Engineer: The target is a thioesterase domain-containing protein from unclassified candidate division Zixibacteria.

Target sequence: MKAPNYPSDWKEVKAYRNCFVCGEDNKDGLQVKFYSDGKVARAEFVPTEKVSGYKNIFHGGVMAALLDEVMIKTVIANDWVAVTTRMSLSYKRPAKVGEKILFRGEIVESKKKIVRTKGEARNDEGELLAEATGDFFIVEGELKQKLSESLER

Starting minibinder: DDNYEEVTVTIDKGGEYIEFVFDEDGELVDIDVKNEAGVSEREAERYVREKAREHPELNFDLPRIFLLLWYYLNQ

Here is the predicted structure of the unmutated complex.
Amino acid sequence: MKAPNYPSDWKEVKAYRNCFVCGEDNKDGLQVKFYSDGKVARAEFVPTEKVSGYKNIFHGGVMAALLDEVMIKTVIANDWVAVTTRMSLSYKRPAKVGEKILFRGEIVESKKKIVRTKGEARNDEGELLAEATGDFFIVEGELKQKLSESLER
Amino acid sequence: DDNYEEVTVTIDKGGEYIEFVFDEDGELVDIDVKNEAGVSEREAERYVREKAREHPELNFDLPRIFLLLWYYLNQ
């Protein structure tokens, strides 16, 4: 089922079965769905108090998990299996419990096995809450097979 | 685009084979690891540090390579 407000040619990106962020089998996780056109990935999330840090403030570590996920979803959308080798974040404005957050990840550069991405999180007023970069290394062979066992159908 | 000059560096020691490919700017773009003799992670890291010292013009980005070695060697 397509998420509302995404272009019709965008597809839901495969999830890891028990991933904290996207896994449908993880009842204690965020269960966020991600959509992509193969270069850009997007998701929406509204924090509840269960993911707060300070009272009414979205936990910075959970923000980081969502930024990591939206960036790697650009990789997964291309049917690549990869591992995160580097991530950097800058927090710009606190995100609040109850605030709708729009996540966007984009491939910036791809060379052989290296995929470099950027990510951002904005509130529904368009303000930048956080931004990140992520470097992913595409794996092949037996390692790809082993890591692929985590993917849902 | 793939129109760039590659530099390939190889470690073939102690039953450990590691091939690194760098682009024209000396940045790592590929790695292949074979560990037929079961060389330990610490020995593989030592070989990589030694090889990196031999090639100061290449960016071996040791933390990234050691993470990748973990994935390859612990399968």
């Amino acid at each position: 089922m397509k998420a509302p407000n995404y272009p019709s040619d965008w597809k839901e990106v495969k999830a890891y079965r028990n991933c904290f962020v996207c896994g449908e089998d993880n009842k204690d996780g965020l269960q966020v769905k991600f959509y992509s056109d193969g270069k850009v990935a997007r998701a929406e999330f509204v924090p509840t108090e269960k993911v707060s840090g300070y009272k009414n403030i979205f936990h910075g570590g959970v923000m980081a998990a969502l930024l990591d996920e939206v960036m790697i979803k650009t990789v997964i959308a291309n049917d690549w299996v990869a591992v995160t080798t580097r991530m950097s974040l800058s927090y710009k404005r606190p995100a609040k419990v109850g605030e709708k957050i729009l996540f966007r990840g984009e491939i910036v550069e791809s060379k052989k096995k290296i995929v470099r991405t950027k990510g951002e999180a904005r509130n529904d007023e368009g303000e930048l809450l956080a931004e990140a970069t992520g470097d992913f290394f595409i794996v092949e062979g037996e390692l790809k097979q082993k890591l692929s066992e985590s993917l849902e159908r | 685009d793939d129109n760039y000059e590659e530099v390939t560096v190889t470690i073939d020691k102690g039953g450990e084979y590691i091939e690194f490919v760098f682009d024209e700017d000396g940045e790592l773009v590929d790695i292949d690891v074979k560990n037929e003799a079961g060389v330990s992670e610490r020995e593989a890291e030592r070989y990589v540090r030694e090889k990196a010292r031999e090639h100061p013009e290449l960016n071996f980005d040791l933390p990234r390579i050691f993470l990748l070695l973990w994935y390859y060697l612990n399968q």

Analyst: All structures and binding effects here are computed, and only experiments could confirm them.

Engineer: The first variant makes Ile31Met and Gln75Tyr in the binder. Ile31, on the third strand, rests against target Phe137, while Gln75, at the C-terminus, touches target Leu143 and Lys146. What happens?

Analyst: The pair is expected to help, and becomes the incumbent. Met31 stays on Phe137. Tyr75 keeps both neighbors, adds target Leu147 and makes a backbone hydrogen bond to Lys146. An aromatic ring plausibly covers this leucine-bearing helix better than an amide, though either mutation could be responsible.

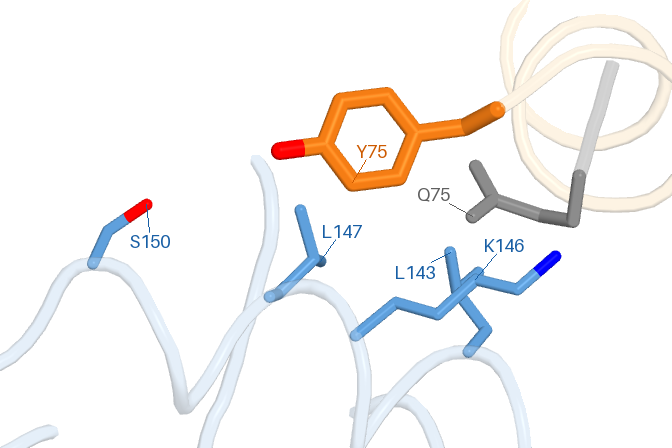
Gln75Tyr beside target Leu143, Lys146 and Leu147, with the old side chain gray, the new one orange and target residues blue. Each close-up shows one of several predicted models, with close polar atoms joined by dashes; the text follows the consensus of the predictions, so the two can differ.

Engineer: What about Val21Ile with Arg64Tyr? Val21, on the second strand, touches target Lys112. Arg64, on the second helix, lies against target Thr85 and forms a salt bridge with target Asp135.

Analyst: This is expected to hurt, so the incumbent stays. Ile21 retains its contact, and Tyr64 meets Thr85 and target Ile114. The Asp135 bridge disappears, as does one between binder Glu6 and Lys112. The rigid ring may fit awkwardly, but its effect isn't isolated.

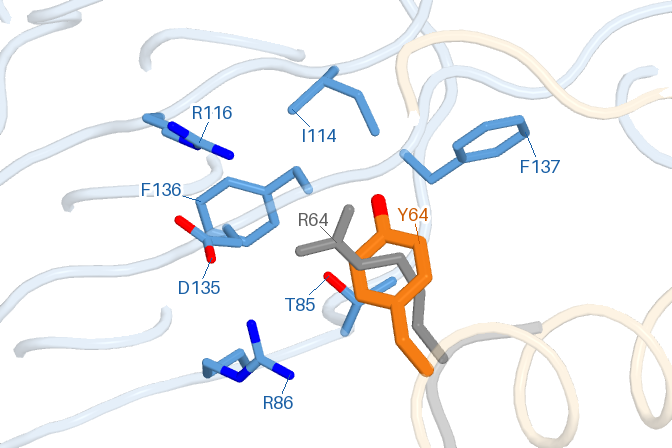
Arg64Tyr near target Thr85, Ile114 and Asp135.

Engineer: And Glu24Gln with Tyr71Met? Glu24, in a loop, pairs with target Lys111, and Tyr71, on the second helix, covers target Val83 and Leu143.

Analyst: Predicted binding hardly changes, and neither is kept. Gln24 has no lasting contact, suggesting that this salt bridge is dispensable. Met71 holds Leu143 and trades Val83 for Leu147, so a long hydrophobic chain seems able to replace the ring.

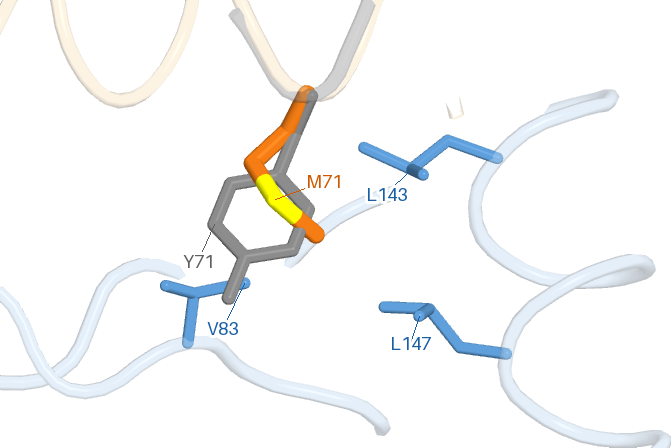
Tyr71Met with target Val83, Leu143 and Leu147.

Engineer: Now Val21Phe and Leu67Lys. Val21 leans on target Lys112, and helical Leu67 on target Thr85.

Analyst: They are expected to make little difference, leaving the incumbent in place. Phe21 loses steady contact, while Lys67 hydrogen-bonds to the backbone of target Thr84. That bond, and binder Leu68 settling onto Thr85, may offset the lost packing.

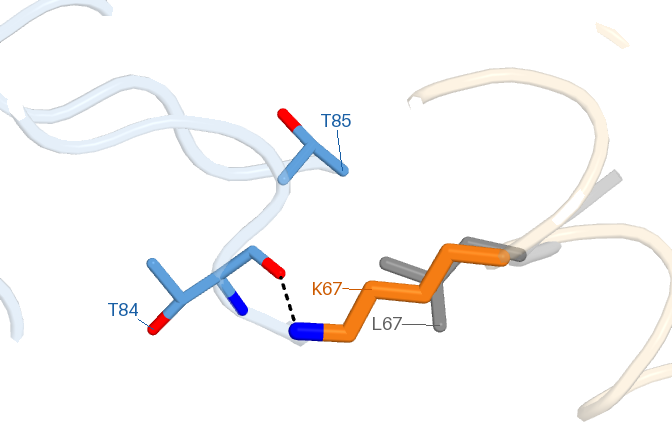
Leu67Lys next to target Thr84 and Thr85.

Engineer: How about Leu68Asn and Tyr71Ala on that same helix? Leu68 contacts target Phe137, and Tyr71 spans target Val83 and Leu143.

Analyst: These are expected to hurt badly and are dropped. The binder has no reliable predicted placement, so there are no new contacts to describe. Making one hydrophobic side chain polar and truncating another probably strips away too much of the helix's binding face.

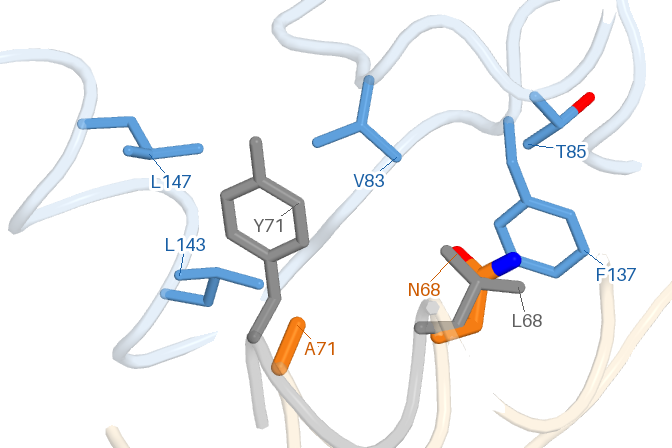
Leu68Asn and Tyr71Ala with target Val83, Phe137 and Leu143.

Engineer: Next are Val29Met and Arg64Ser. Val29, on the third strand, touches target Lys111 and Lys112 and shares a backbone hydrogen bond with target Lys113. Arg64 has its contacts with target Thr85 and Asp135.

Analyst: The prediction is roughly level, so the incumbent holds. Met29 preserves those interactions, including the backbone bond, which needs no particular side chain. Ser64 still touches Thr85 without the salt bridge, so that bridge looks inessential.

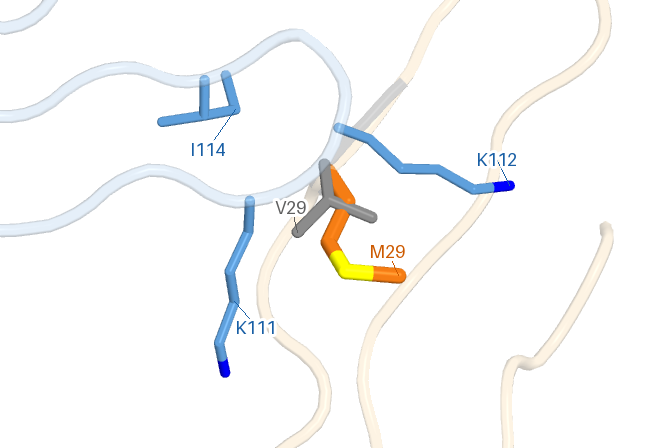
Val29Met alongside target Lys111, Lys112 and Ile114.

Engineer: Suppose Arg64Gln comes with Tyr72Leu. Arg64 again gives up its pairing with target Asp135, and Tyr72, late in the second helix, lies on target Leu143.

Analyst: That is expected to be about neutral and isn't adopted. Gln64 both touches and hydrogen-bonds to target Thr85, while Leu72 only grazes Leu143. Either the tyrosine's contact is modest or the new bond compensates.

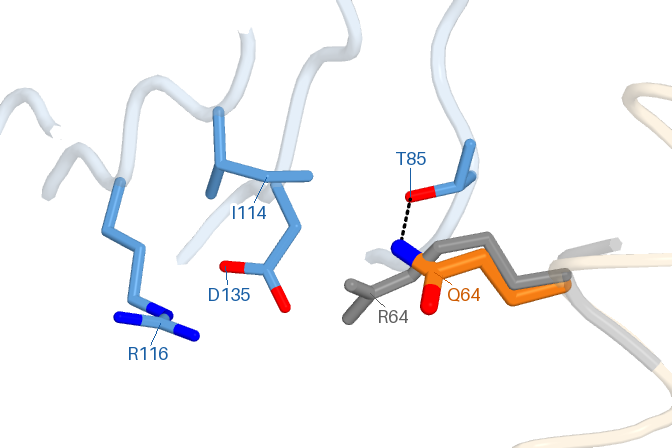
Arg64Gln near target Thr85 and Asp135.

Engineer: What do Leu67Ile and Tyr72Val do? The old residues sit against target Thr85 and Leu143, respectively.

Analyst: They are expected to hurt, and the incumbent remains. Ile67 just brushes target Thr84 and Thr85, and Val72 scarcely reaches Leu143. Thinning both contacts together may be the cost, and these beta-branched residues also tend to favor helices less.

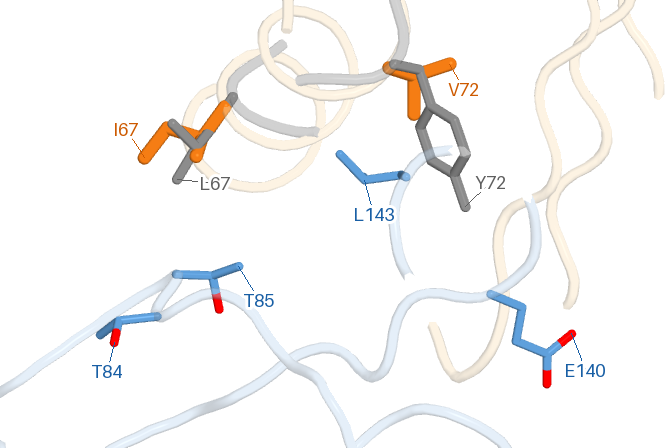
Leu67Ile and Tyr72Val with target Thr84, Thr85 and Leu143.

Engineer: Take Met31Lys with Tyr75Leu. Met31 rests on target Phe137, and Tyr75 covers target Leu143, Lys146 and Leu147.

Analyst: The variant is expected to hurt severely and is discarded. No trustworthy bound arrangement emerges. A charge against Phe137, close to the target's lysine-rich loop, is a plausible cause, as is losing the terminal ring.

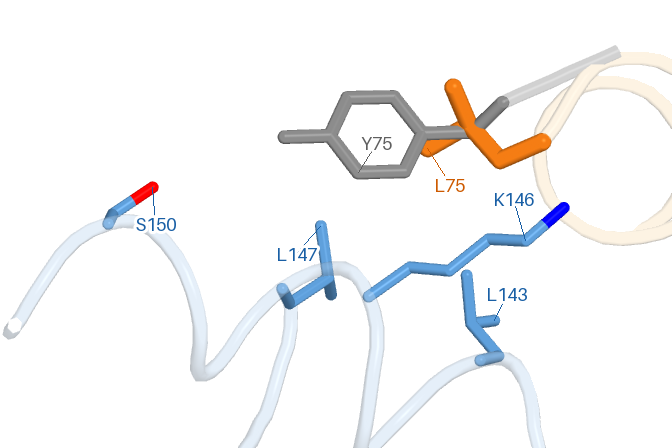
Tyr75Leu beside target Leu143, Lys146 and Leu147.

Engineer: What about Met31Leu, changing the contact with target Phe137, plus Arg64Pro, changing the residue facing target Thr85 and Asp135?

Analyst: Together they are expected to hurt, so neither stays. Leu31 keeps Phe137, but Pro64 hardly meets Thr85 and the binder shifts. Its Leu67, Leu68 and Tyr71 lose target Thr85, Phe137 and Val83, respectively, and new salt bridges elsewhere don't compensate. Proline may be distorting the helix.

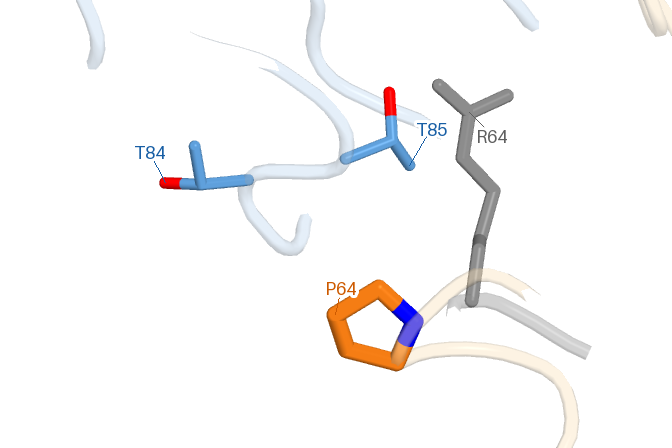
Arg64Pro near target Thr84 and Thr85, with the old binder superimposed on the new pose.

Engineer: Now Val29Leu and Asp30Glu. Val29 runs along the target's lysine loop, and Asp30 touches target Lys112 and Lys113, forming a salt bridge with the latter.

Analyst: This pair is expected to hurt as well, and the incumbent stands. Leu29 maintains the packing and backbone bond, while Glu30 moves its bridge to Lys112, and binder Val21 loses that lysine. The shorter aspartate may suit Lys113 better, though the contacts give no clear explanation.

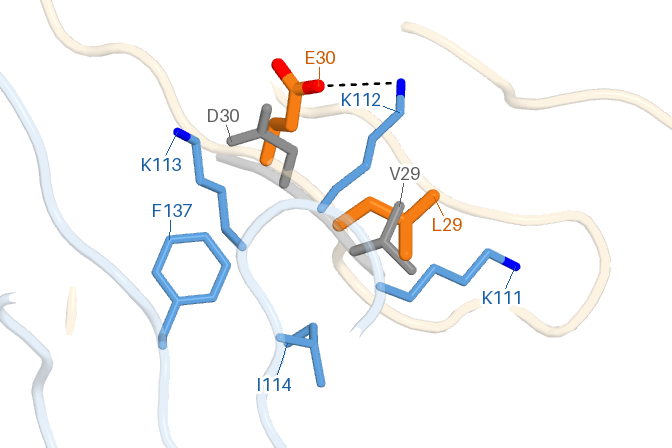
Val29Leu and Asp30Glu against target Lys111, Lys112 and Lys113.

Engineer: And Asp30Lys with Tyr72Gln? Asp30 pairs with target Lys113, and Tyr72 touches target Leu143.

Analyst: Expect this to hurt greatly, going by the predictions, so it is set aside. Lys30 leaves the lysines and only skims target Phe137, while Gln72 makes little contact with Leu143. Charge repulsion is the likelier cause, since a similarly faint contact from Leu72 is tolerated.

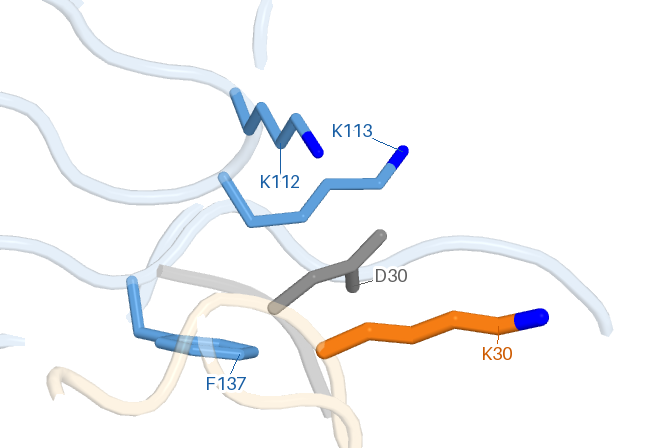
Asp30Lys with target Lys112, Lys113 and Phe137.

Engineer: What if Asp23Leu and Glu24His replace the two loop acids that pair with target Lys111?

Analyst: No real change is expected, and the incumbent carries on. Leu23 lies against Lys111, and His24 finds no stable partner. Binder Glu27 now bridges to Lys111 and target Arg116, so a neighboring acid can apparently take over.

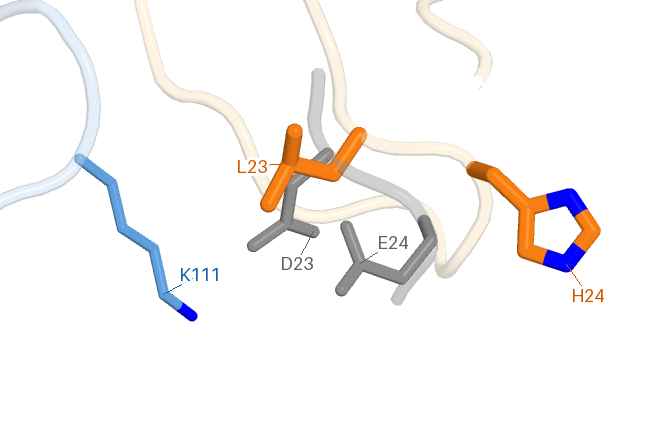
Asp23Leu and Glu24His near target Lys111.

Engineer: Consider Met31Phe and Tyr71Phe. Met31 contacts target Phe137, and Tyr71 contacts target Val83 and Leu143.

Analyst: They come out about even in the prediction and aren't retained. Phe31 stays on Phe137, while Phe71 keeps both partners and adds target Leu147. Hydrophobic bulk seems to be what counts, with the tyrosine hydroxyl optional.

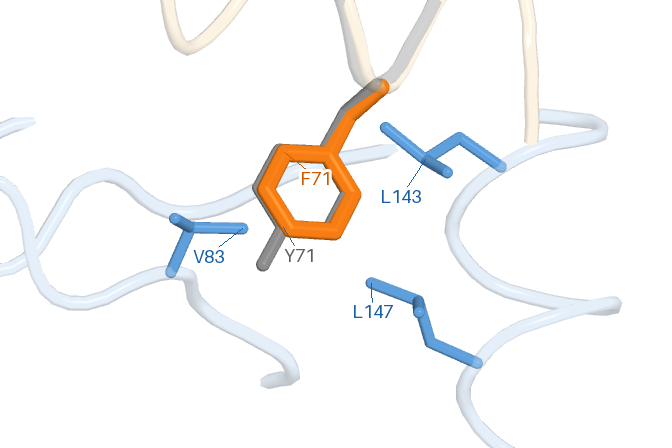
Tyr71Phe among target Val83, Leu143 and Leu147.

Engineer: How do Arg64Met and Leu68Ile fare? Arg64 meets target Thr85 and Asp135, and Leu68 meets target Phe137.

Analyst: They are expected to help, making this the incumbent. Met64 gives up the salt bridge and nestles against Thr85 and target Ile114, while Ile68 touches both Thr85 and Phe137. Tyr64 reaches the same residues as Met64, so any advantage may lie in methionine's flexibility or in the accompanying isoleucine.

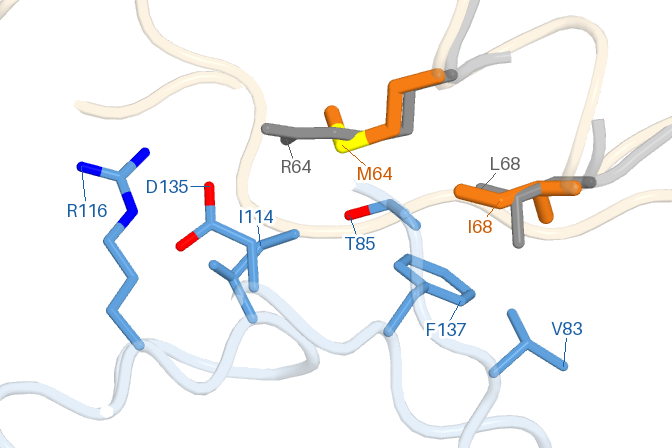
Arg64Met and Leu68Ile with target Thr85, Ile114 and Phe137.

Engineer: Next come Leu28Ile and Pro63Asp. Leu28, in a loop, grazes target Ile114. Pro63, early in the second helix, has no consistent target contact.

Analyst: The combination is expected to help and takes over as incumbent. Ile28 still only grazes Ile114, and Asp63 lightly touches target Arg86. Binder Met64 gains target Phe137, while binder Leu67 and Ile68 gain target Val83. The effect may be indirect, through a better-seated helix.

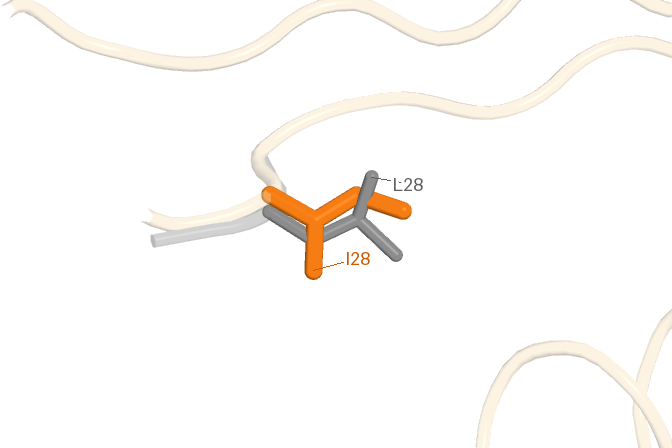
Leu28Ile, with no target residue near enough to draw.

Engineer: What about Tyr17Ser on the second strand and Gly26Asn in a loop? Neither old residue steadily touches the target.

Analyst: These too are expected to help, and both enter the incumbent. Neither new residue makes steady contact, and binder Leu67 loses target Val83. The contacts don't explain the gain, which might come from the binder's own fold.

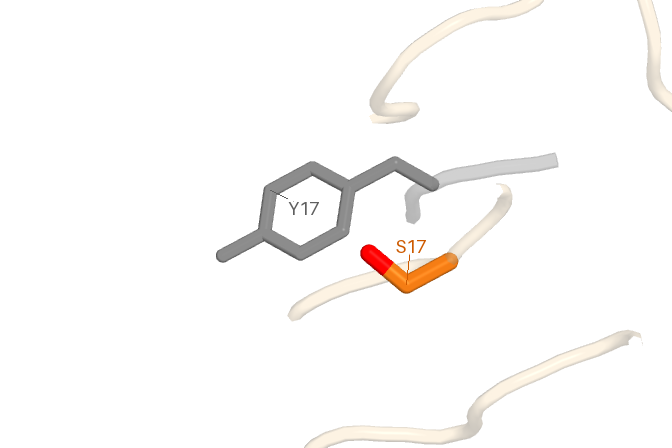
Tyr17Ser, with no target residue within drawing range.

Engineer: And Asp25Asn with Met31Thr? Asp25, in a loop, brushes target Lys111, and Met31 lies on target Phe137.

Analyst: This is expected to hurt substantially, so the incumbent is unchanged. Asn25 still brushes Lys111 and Thr31 still touches Phe137, leaving no obvious explanation in the contacts. Threonine may be too small and polar to cover the ring well, though the lost negative charge could also matter.

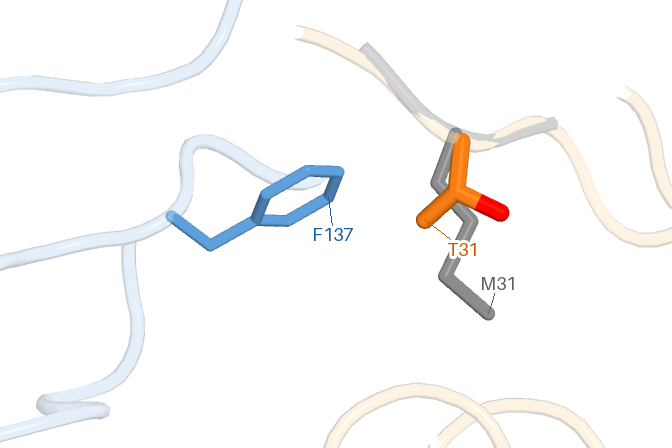
Met31Thr beside target Phe137.

Engineer: Which design comes out best overall?

Analyst: The incumbent carrying Tyr17Ser, Gly26Asn, Leu28Ile, Ile31Met, Pro63Asp, Arg64Met, Leu68Ile and Gln75Tyr. It is predicted to bind far better than the starting design, with a confidently modelled interface.

Final sequence: DDNYEEVTVTIDKGGESIEFVFDEDNEIVDMDVKNEAGVSEREAERYVREKAREHPELNFDLDMIFLILWYYLNY

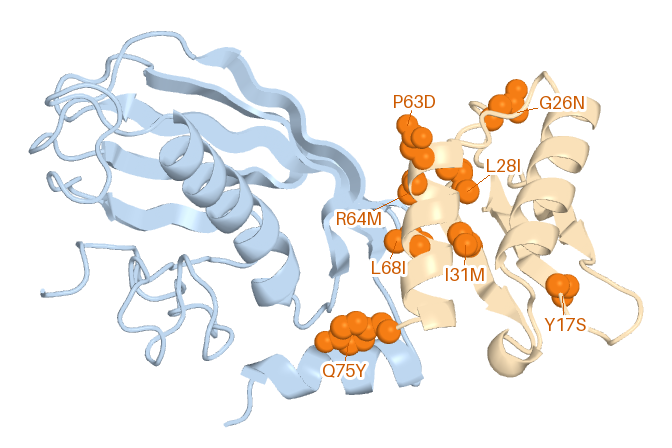
The final complex, with the target pale blue, the binder pale orange and side chains that differ from the start as orange spheres.

Engineer: So what does this target want from a binder?

Analyst: The predictions favor broad hydrophobic coverage beside an acidic strand edge. On the binder's helix, that means Met64 and Ile68 over the target's Thr85, Ile114 and Phe137 patch, and a large hydrophobic residue at 71 against target Val83 and Leu143. Terminal Tyr75 extends the coverage to target Lys146 and Leu147.

On the binder's strand, they favor methionine or phenylalanine at 31 against target Phe137, with the backbone of 29 and the carboxylate of Asp30 holding target Lys113. The acids at binder positions 23 and 24 appear replaceable.

They disfavor variants with a positive charge at binder position 30 or 31, threonine at 31, proline at 64, or small or polar residues at both 68 and 71. Since every mutation comes paired with another, these preferences for individual positions remain inferences.